Mutating a nanobody against an Hsp20/alpha crystallin family protein

The target, an Hsp20/alpha crystallin family protein from a Planctomycetales bacterium, has this sequence: MAERHSFFVPTRHPCAPDWQPPVDVYRCPRGWLVKVDLAGVRRDEIRVSCRQRQLVITGERRDCRVIDGQQAYSMEICYSQFERRIELPVEIEQLDIQVDYRDGMLLISLSQEGSS

The binder starts as this nanobody: QVQLVESGGGLVQPGGSLRLSCAASGFTLSDYSMGWYRQAPGKQRELVARFRSGGSTNYADSVKGRFTISGDNAKNTVYLQMNSLKPEDTAVYYCNARFSSGTVLINGFNYWGQGTQVTVSS

Here is the predicted structure of the unmutated complex.
Amino acid sequence: MAERHSFFVPTRHPCAPDWQPPVDVYRCPRGWLVKVDLAGVRRDEIRVSCRQRQLVITGERRDCRVIDGQQAYSMEICYSQFERRIELPVEIEQLDIQVDYRDGMLLISLSQEGSS
Amino acid sequence: QVQLVESGGGLVQPGGSLRLSCAASGFTLSDYSMGWYRQAPGKQRELVARFRSGGSTNYADSVKGRFTISGDNAKNTVYLQMNSLKPEDTAVYYCNARFSSGTVLINGFNYWGQGTQVTVSS
Repeated sequence: MAERHSFFVPTRHPCAPDWQPPVDVYRCPRGWLVKVDLAGVRRDEIRVSCRQRQLVITGERRDCRVIDGQQAYSMEICYSQFERRIELPVEIEQLDIQVDYRDGMLLISLSQEGSS
Repeated sequence: QVQLVESGGGLVQPGGSLRLSCAASGFTLSDYSMGWYRQAPGKQRELVARFRSGGSTNYADSVKGRFTISGDNAKNTVYLQMNSLKPEDTAVYYCNARFSSGTVLINGFNYWGQGTQVTVSS
């Protein structure tokens, strides 16, 4: 018989070599909005690749140590390289693309007419 | 280091012409959608013309038929030919580069030049 305590769960395996950030995709009147949850990722660690119908978000989330000698107690946050592929029903290379990154949220606006 | 440098602004009489140039360095023009914006005193910055990947161009209604945007990939330069200038065209004109294809760090998605003054008066 094993007693289960969520507070004492063994260290979880790190994510696969590449973790996948959560993504929302919206259809907008003038195009598309893609939102990517990249909390803790530095702006200079984020790359966007656009080819045909694919938008690929890549980069790295660094695990900055806060206290020397820390031991894992419970771990759910993925670190290191991430990759997320998003396919839209239109050719992305023909769209006007704008990005905004704030509060760990990457916003990618894709429109046929360019900026507002 | 990425730079956009505008030139060709100045004082011109109504009905005159000017050609603005935007020299780009530090990136390949074909990966970006290039555009010209203008801002008159007390007004919001507005799109004048945009040269898009794939060869299409868009113009503000107020400049259609008078202004022409073009590019020279060999010189990494974008031009705005402005003909039949009117006093209401008086503004600071800004070059803008916005990423459109390939792979880029998000810090490199959007670049602005410093602007060049165009003044149209008699």

The site takes in two stretches of the target, Arg43 to Cys50 and Glu93 to Tyr101, along with nearby residues such as Leu106 and Glu113. The nanobody first meets it through its CDR3 loop: Val104 and Ile106 form backbone hydrogen bonds with target Val48 and Ile46, while Ile106 and Phe109 cover hydrophobic side chains.

Numbering is sequential along each chain, not an antibody scheme, and residues are the binder's unless assigned to the target. All structures and binding changes are computed, not measured. Each design is built on and compared with the reference, the best design so far.

What happens with lysine in place of Arg98, threonine in place of Ser101 and arginine in place of Gly102? The design ranks far worse. Arg98 originally lies against target Ile97, while the other two make little contact. The mutant cannot be placed reliably on the target, so its contacts offer no explanation.

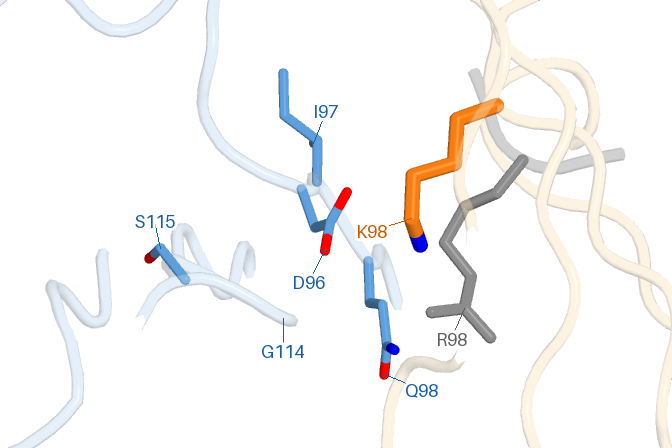
Lysine (orange) in place of Arg98 (gray), with target residues including Asp96, Ile97 and Gln98 in blue. These views use one predicted model apiece and draw its polar contacts as dashes; only those that persist from model to model count as bonds in the text.

How does the binder fare with threonine in place of Ser53, aspartate in place of Asn107 and arginine in place of Asn110? Predicted binding is stronger, and this becomes the reference. Asn107 merely rested against target Arg43, whereas aspartate forms a salt bridge with it. Position 110, previously unengaged, now pairs with target Asp96 and contacts target Gln98. Thr53, in CDR2, only grazes target Glu93, and Arg98 gains a salt bridge to target Glu113. Matching charges probably help, though no mutation is tested alone.

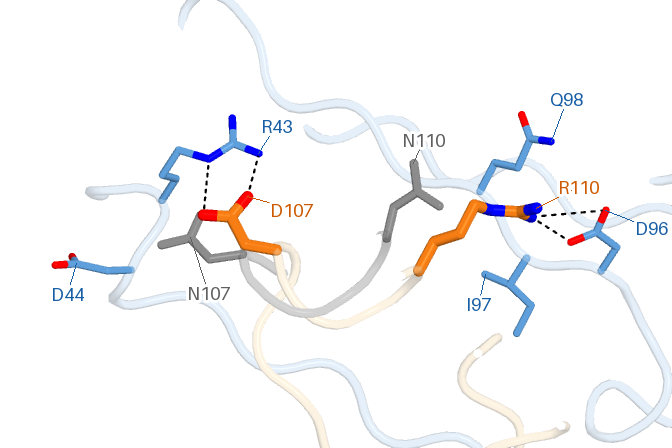
Arginine in place of Asn110 and aspartate in place of Asn107, with target Arg43, Asp96 and Gln98.

What follows from phenylalanine in place of Arg52, lysine in place of Asn58 and leucine in place of Phe109? The design ranks better, and all three are carried forward. Position 52 trades a glancing contact with target Glu113 for packing against target Gln94. Leu109 covers the same hydrophobic patch as phenylalanine did, target Val48, Ile97 and Val99, and Lys58 hardly reaches the target. The new ring may contribute, but contacts also change elsewhere, with Leu47 and Arg50 settling against target Glu113.

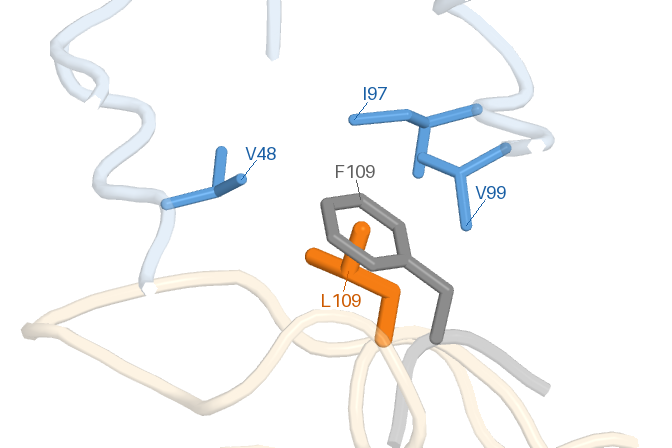
Leucine in place of Phe109, with target Val48, Ile97 and Val99.

What is the effect of leucine in place of Phe52 and alanine in place of both Ser101 and Leu105? The combination is predicted to be deleterious. Position 52 loses target Gln94, and Ala105 gives up leucine's packing against target Asp44 and Arg47. Position 101 stays peripheral, so the likely cost is lost packing at the other two.

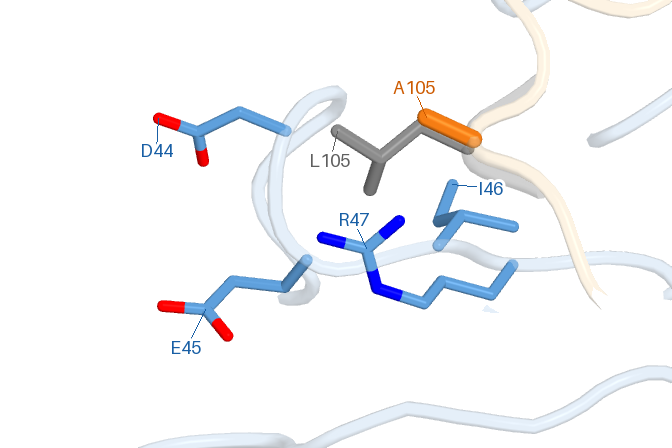
Alanine in place of Leu105, with target Asp44 to Arg47.

What about tyrosine in place of Arg50, glutamine in place of Thr103 and tryptophan in place of Val104? Predicted binding is much weaker. In the reference, Arg50 pairs with target Glu113, and the other two lie along the target strand at Arg47 and Val48. Lost charge or added bulk could be responsible, but there is no dependable model of the complex to check.

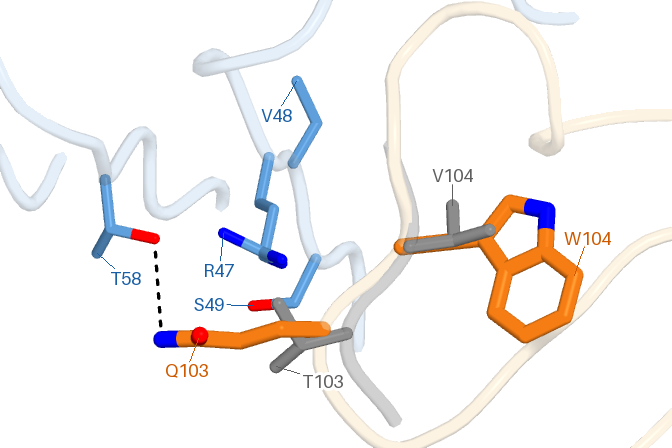
Glutamine in place of Thr103 and tryptophan in place of Val104, with target Arg47, Val48 and Ser49.

How does a design with alanine in place of Ser100 and proline in place of Leu105 compare? It is superior by the score and becomes the reference. Ala100 sits against target Glu93, which serine only brushed, and that glutamate also gains packing from Phe52 and hydrogen bonds from Thr53. Pro105 keeps the contact with target Arg47 but not target Asp44. Proline restricts the backbone and may steady the loop, although its share cannot be separated from alanine's.

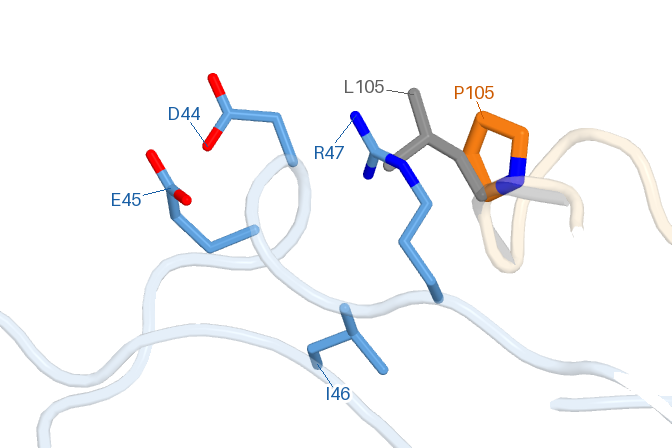
Proline in place of Leu105, with target Asp44 to Arg47.

What comes of leucine in place of Arg98 and tryptophan in place of Pro105? This design ranks worse. Arg98 donates hydrogen bonds to the target backbone at Glu93 and Leu95 and pairs with target Glu113. Leucine can do neither and retains only contact with target Asp96. Tryptophan spreads over target Asp44 to Arg47, but that wider contact does not rescue the design.

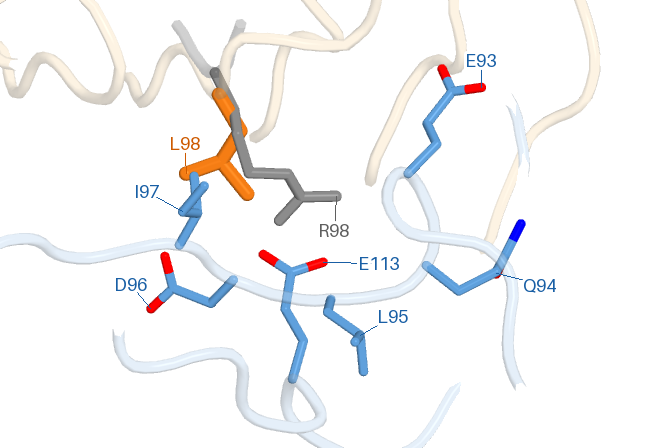
Leucine in place of Arg98, with target Glu93, Leu95, Asp96 and Glu113.

Where do isoleucine in place of Thr53 and valine in place of Pro105 leave the binder? Predicted binding is weaker. Isoleucine lacks threonine's hydroxyl, and the hydrogen bonds to target Glu93 disappear. Valine still meets target Arg47, but Phe99 comes away from target Val48 to Cys50. Either loss could matter.

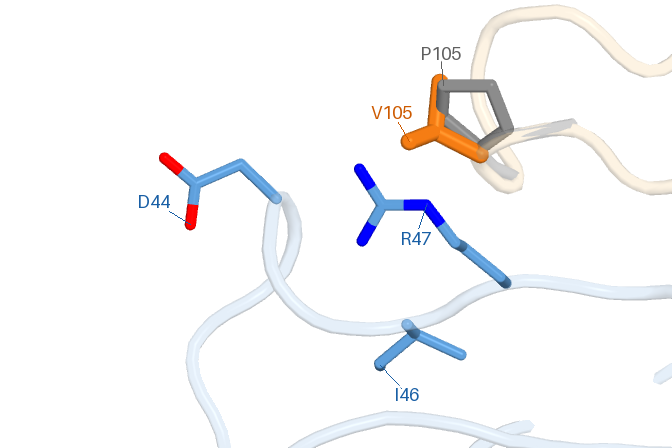
Valine in place of Pro105, with target Asp44, Ile46 and Arg47.

What if the binder carries leucine in place of Phe52 and tryptophan in place of Asp107? The pair is predicted to be highly damaging. Trp107 lies against target Asp44, with no charge to replace the salt bridge to target Arg43. Leu52 keeps target Glu93 but loses target Gln94. The broken charge pair plausibly compounds the reduced packing.

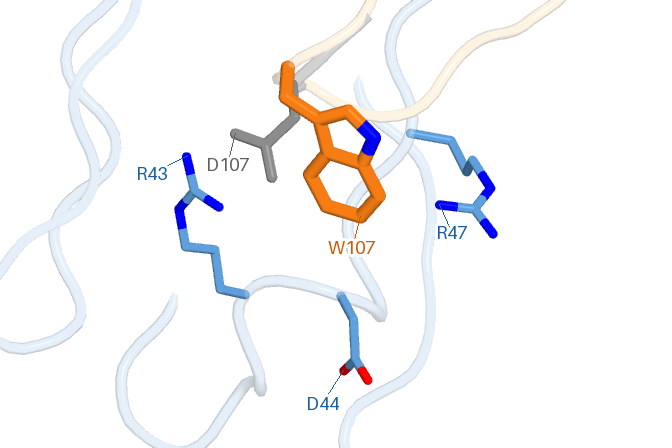
Tryptophan in place of Asp107, with target Arg43, Asp44 and Arg47.

How do tryptophan in place of Phe52, threonine in place of Arg98 and serine in place of Arg110 affect the design? It ranks far worse. Trp52 still reaches target Gln94, but Thr98 makes no lasting contact and Ser110 loses the salt bridge to target Asp96. Short, neutral side chains seem poor substitutes for arginine on this acidic surface.

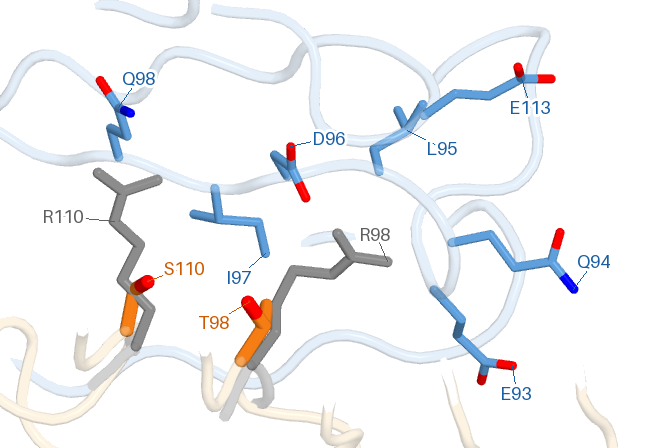
Threonine in place of Arg98 and serine in place of Arg110, with target Glu93, Asp96 and Glu113.

What results from leucine in place of Arg50, arginine in place of Ser101 and glutamine in place of Leu109? The design is far inferior by the score. Leu50 touches target Glu113 without pairing with its charge, Arg101 approaches the similarly charged target Arg51, and polar Gln109 leaves the hydrophobic patch. Each looks unfavorable, and the whole binder shifts, making the loss hard to apportion.

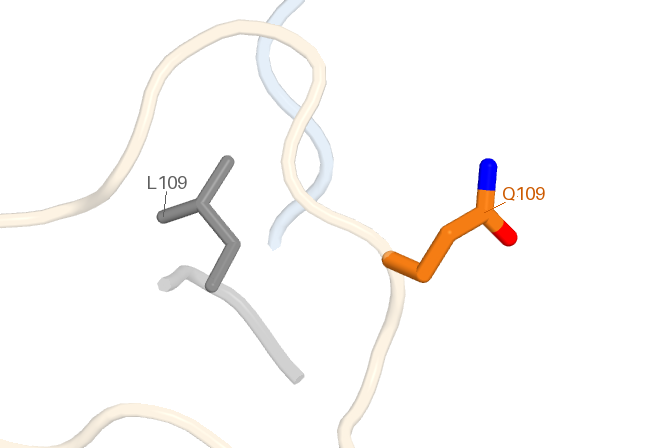
Glutamine in place of Leu109, with the old binder superimposed on the new pose.

What happens with lysine in place of Arg50 and glycine in place of Phe52? Predicted binding is far weaker. Lysine preserves the salt bridge to target Glu113, but glycine has no side chain to lay against target Glu93 and Gln94, and neighboring Thr53 loses its hydrogen bonds. The missing ring is the likelier cause, though Tyr37 also loses its packing against target Glu113.

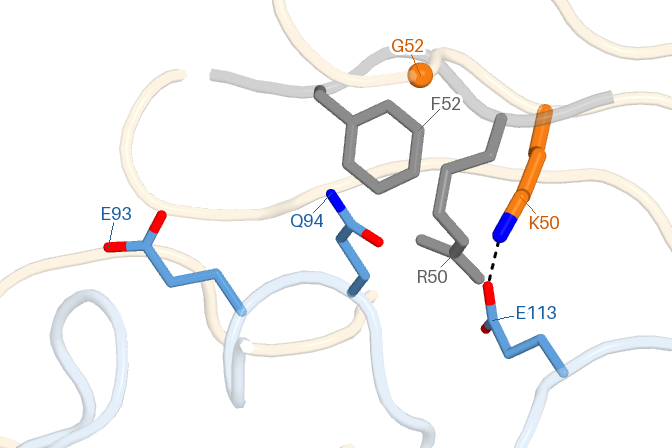
Lysine in place of Arg50 and glycine in place of Phe52, with target Glu93, Gln94 and Glu113.

How does the binder respond to histidine in place of Phe52, asparagine in place of Thr53 and tyrosine in place of Arg98? It ranks much worse. His52 holds only target Gln94, and Asn53 disengages. Tyr98 rests against target Asp96 and Glu113 without arginine's hydrogen bonds or salt bridge. All three positions let go of target Glu93, which may explain the drop.

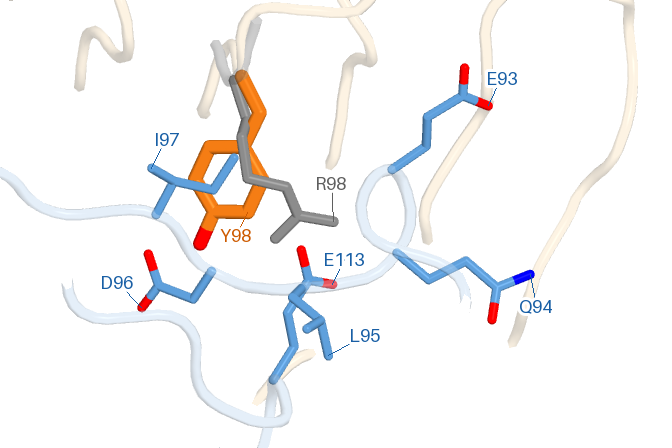
Tyrosine in place of Arg98, with target Glu93, Asp96 and Glu113.

What do isoleucine in place of Thr53, arginine in place of Ser101 and methionine in place of Ile106 bring? Together they are predicted to be deleterious. Position 53 again loses its hydrogen bonds to target Glu93, while Arg101 only skims target Cys50. Methionine keeps isoleucine's neighbors, target Arg43, Ile46, Tyr101 and Leu106, but not the backbone bond to target Ile46. Lost hydrogen bonding is a plausible cause.

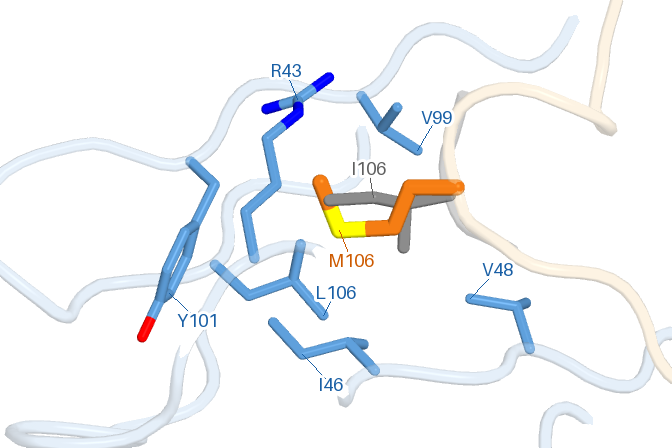
Methionine in place of Ile106, with target Arg43, Ile46, Tyr101 and Leu106.

What about lysine in place of Arg98, glutamine in place of Gly102 and isoleucine in place of Val104? The result is inferior by the score. Lysine retains arginine's hydrogen bonds and salt bridge but not its packing along target Leu95 to Ile97. Gln102 makes little contact, and Ile104 keeps the backbone bond to target Val48. Arginine's shape may therefore matter alongside its charge, though Ala100 and Thr103 lose contacts too.

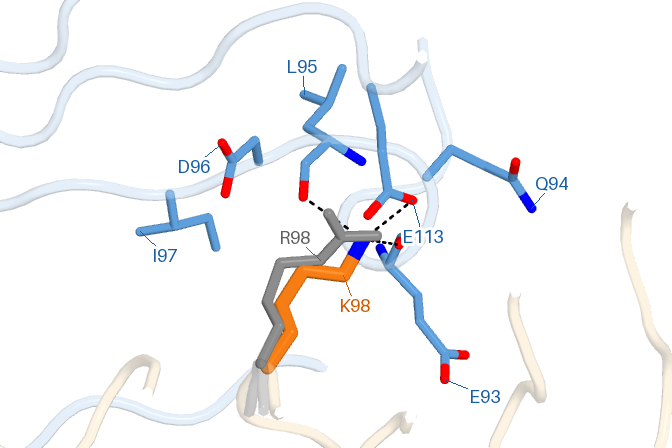
Lysine in place of Arg98, with target Glu93 to Ile97 and Glu113.

What is the outcome with aspartate in place of Arg50, valine in place of Asp107 and tyrosine in place of Arg110? These mutations are predicted to be severely damaging. The old residues form salt bridges with target Glu113, Arg43 and Asp96, respectively. Reversing one charge and removing the others probably accounts for it, but no trustworthy structure emerges to confirm this.

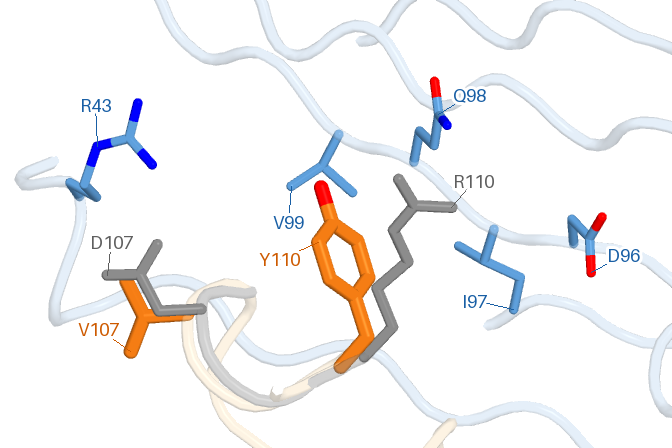
Tyrosine in place of Arg110 and valine in place of Asp107, with target Arg43, Asp96 and Gln98.

How does tyrosine in place of both Arg50 and Arg98, with asparagine in place of Arg110, perform? Predicted binding is much weaker. Tyr50 leaves target Glu113, Tyr98 offers only packing against target Glu93 and Ile97, and Asn110 loses target Asp96. The salt bridges of all three arginines vanish, again suggesting that this surface favors positive partners.

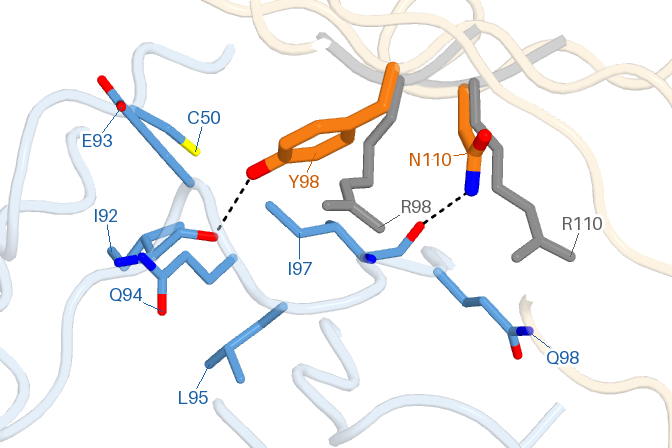
Tyrosine in place of Arg98 and asparagine in place of Arg110, with target Glu93, Ile97 and Gln98.

The best design overall carries Phe52, Thr53, Lys58, Ala100, Pro105, Asp107, Leu109 and Arg110. It ranks far better than the start, and its interface is predicted with confidence. Its sequence is: QVQLVESGGGLVQPGGSLRLSCAASGFTLSDYSMGWYRQAPGKQRELVARFFTGGSTKYADSVKGRFTISGDNAKNTVYLQMNSLKPEDTAVYYCNARFASGTVPIDGLRYWGQGTQVTVSS

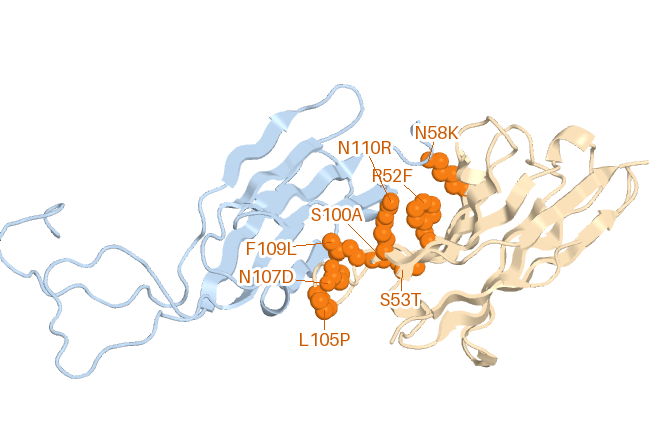
The final complex, with the target pale blue, the binder pale orange and side chains that differ from the start as orange spheres.

Because the mutations come in groups, preferences at single positions are inferences. The predictions favor a CDR3 whose backbone at 104 and 106 pairs with target Val48 and Ile46, with hydrophobic Ile106 and Leu109 covering the adjacent nonpolar surface and proline at 105. Around this core they favor complementary charges: Asp107 for target Arg43, Arg110 for target Asp96, and Arg50 and Arg98 for target Glu113, with Arg98 also bonding to the target backbone. Target Glu93 and Gln94 appear best served by phenylalanine at 52, hydrogen-bonding threonine at 53 and small alanine at 100.

The predictions argue against removing or reversing those charges, shrinking position 52, giving up the hydroxyl at 53, making 109 polar or placing arginine at 101 near target Arg51.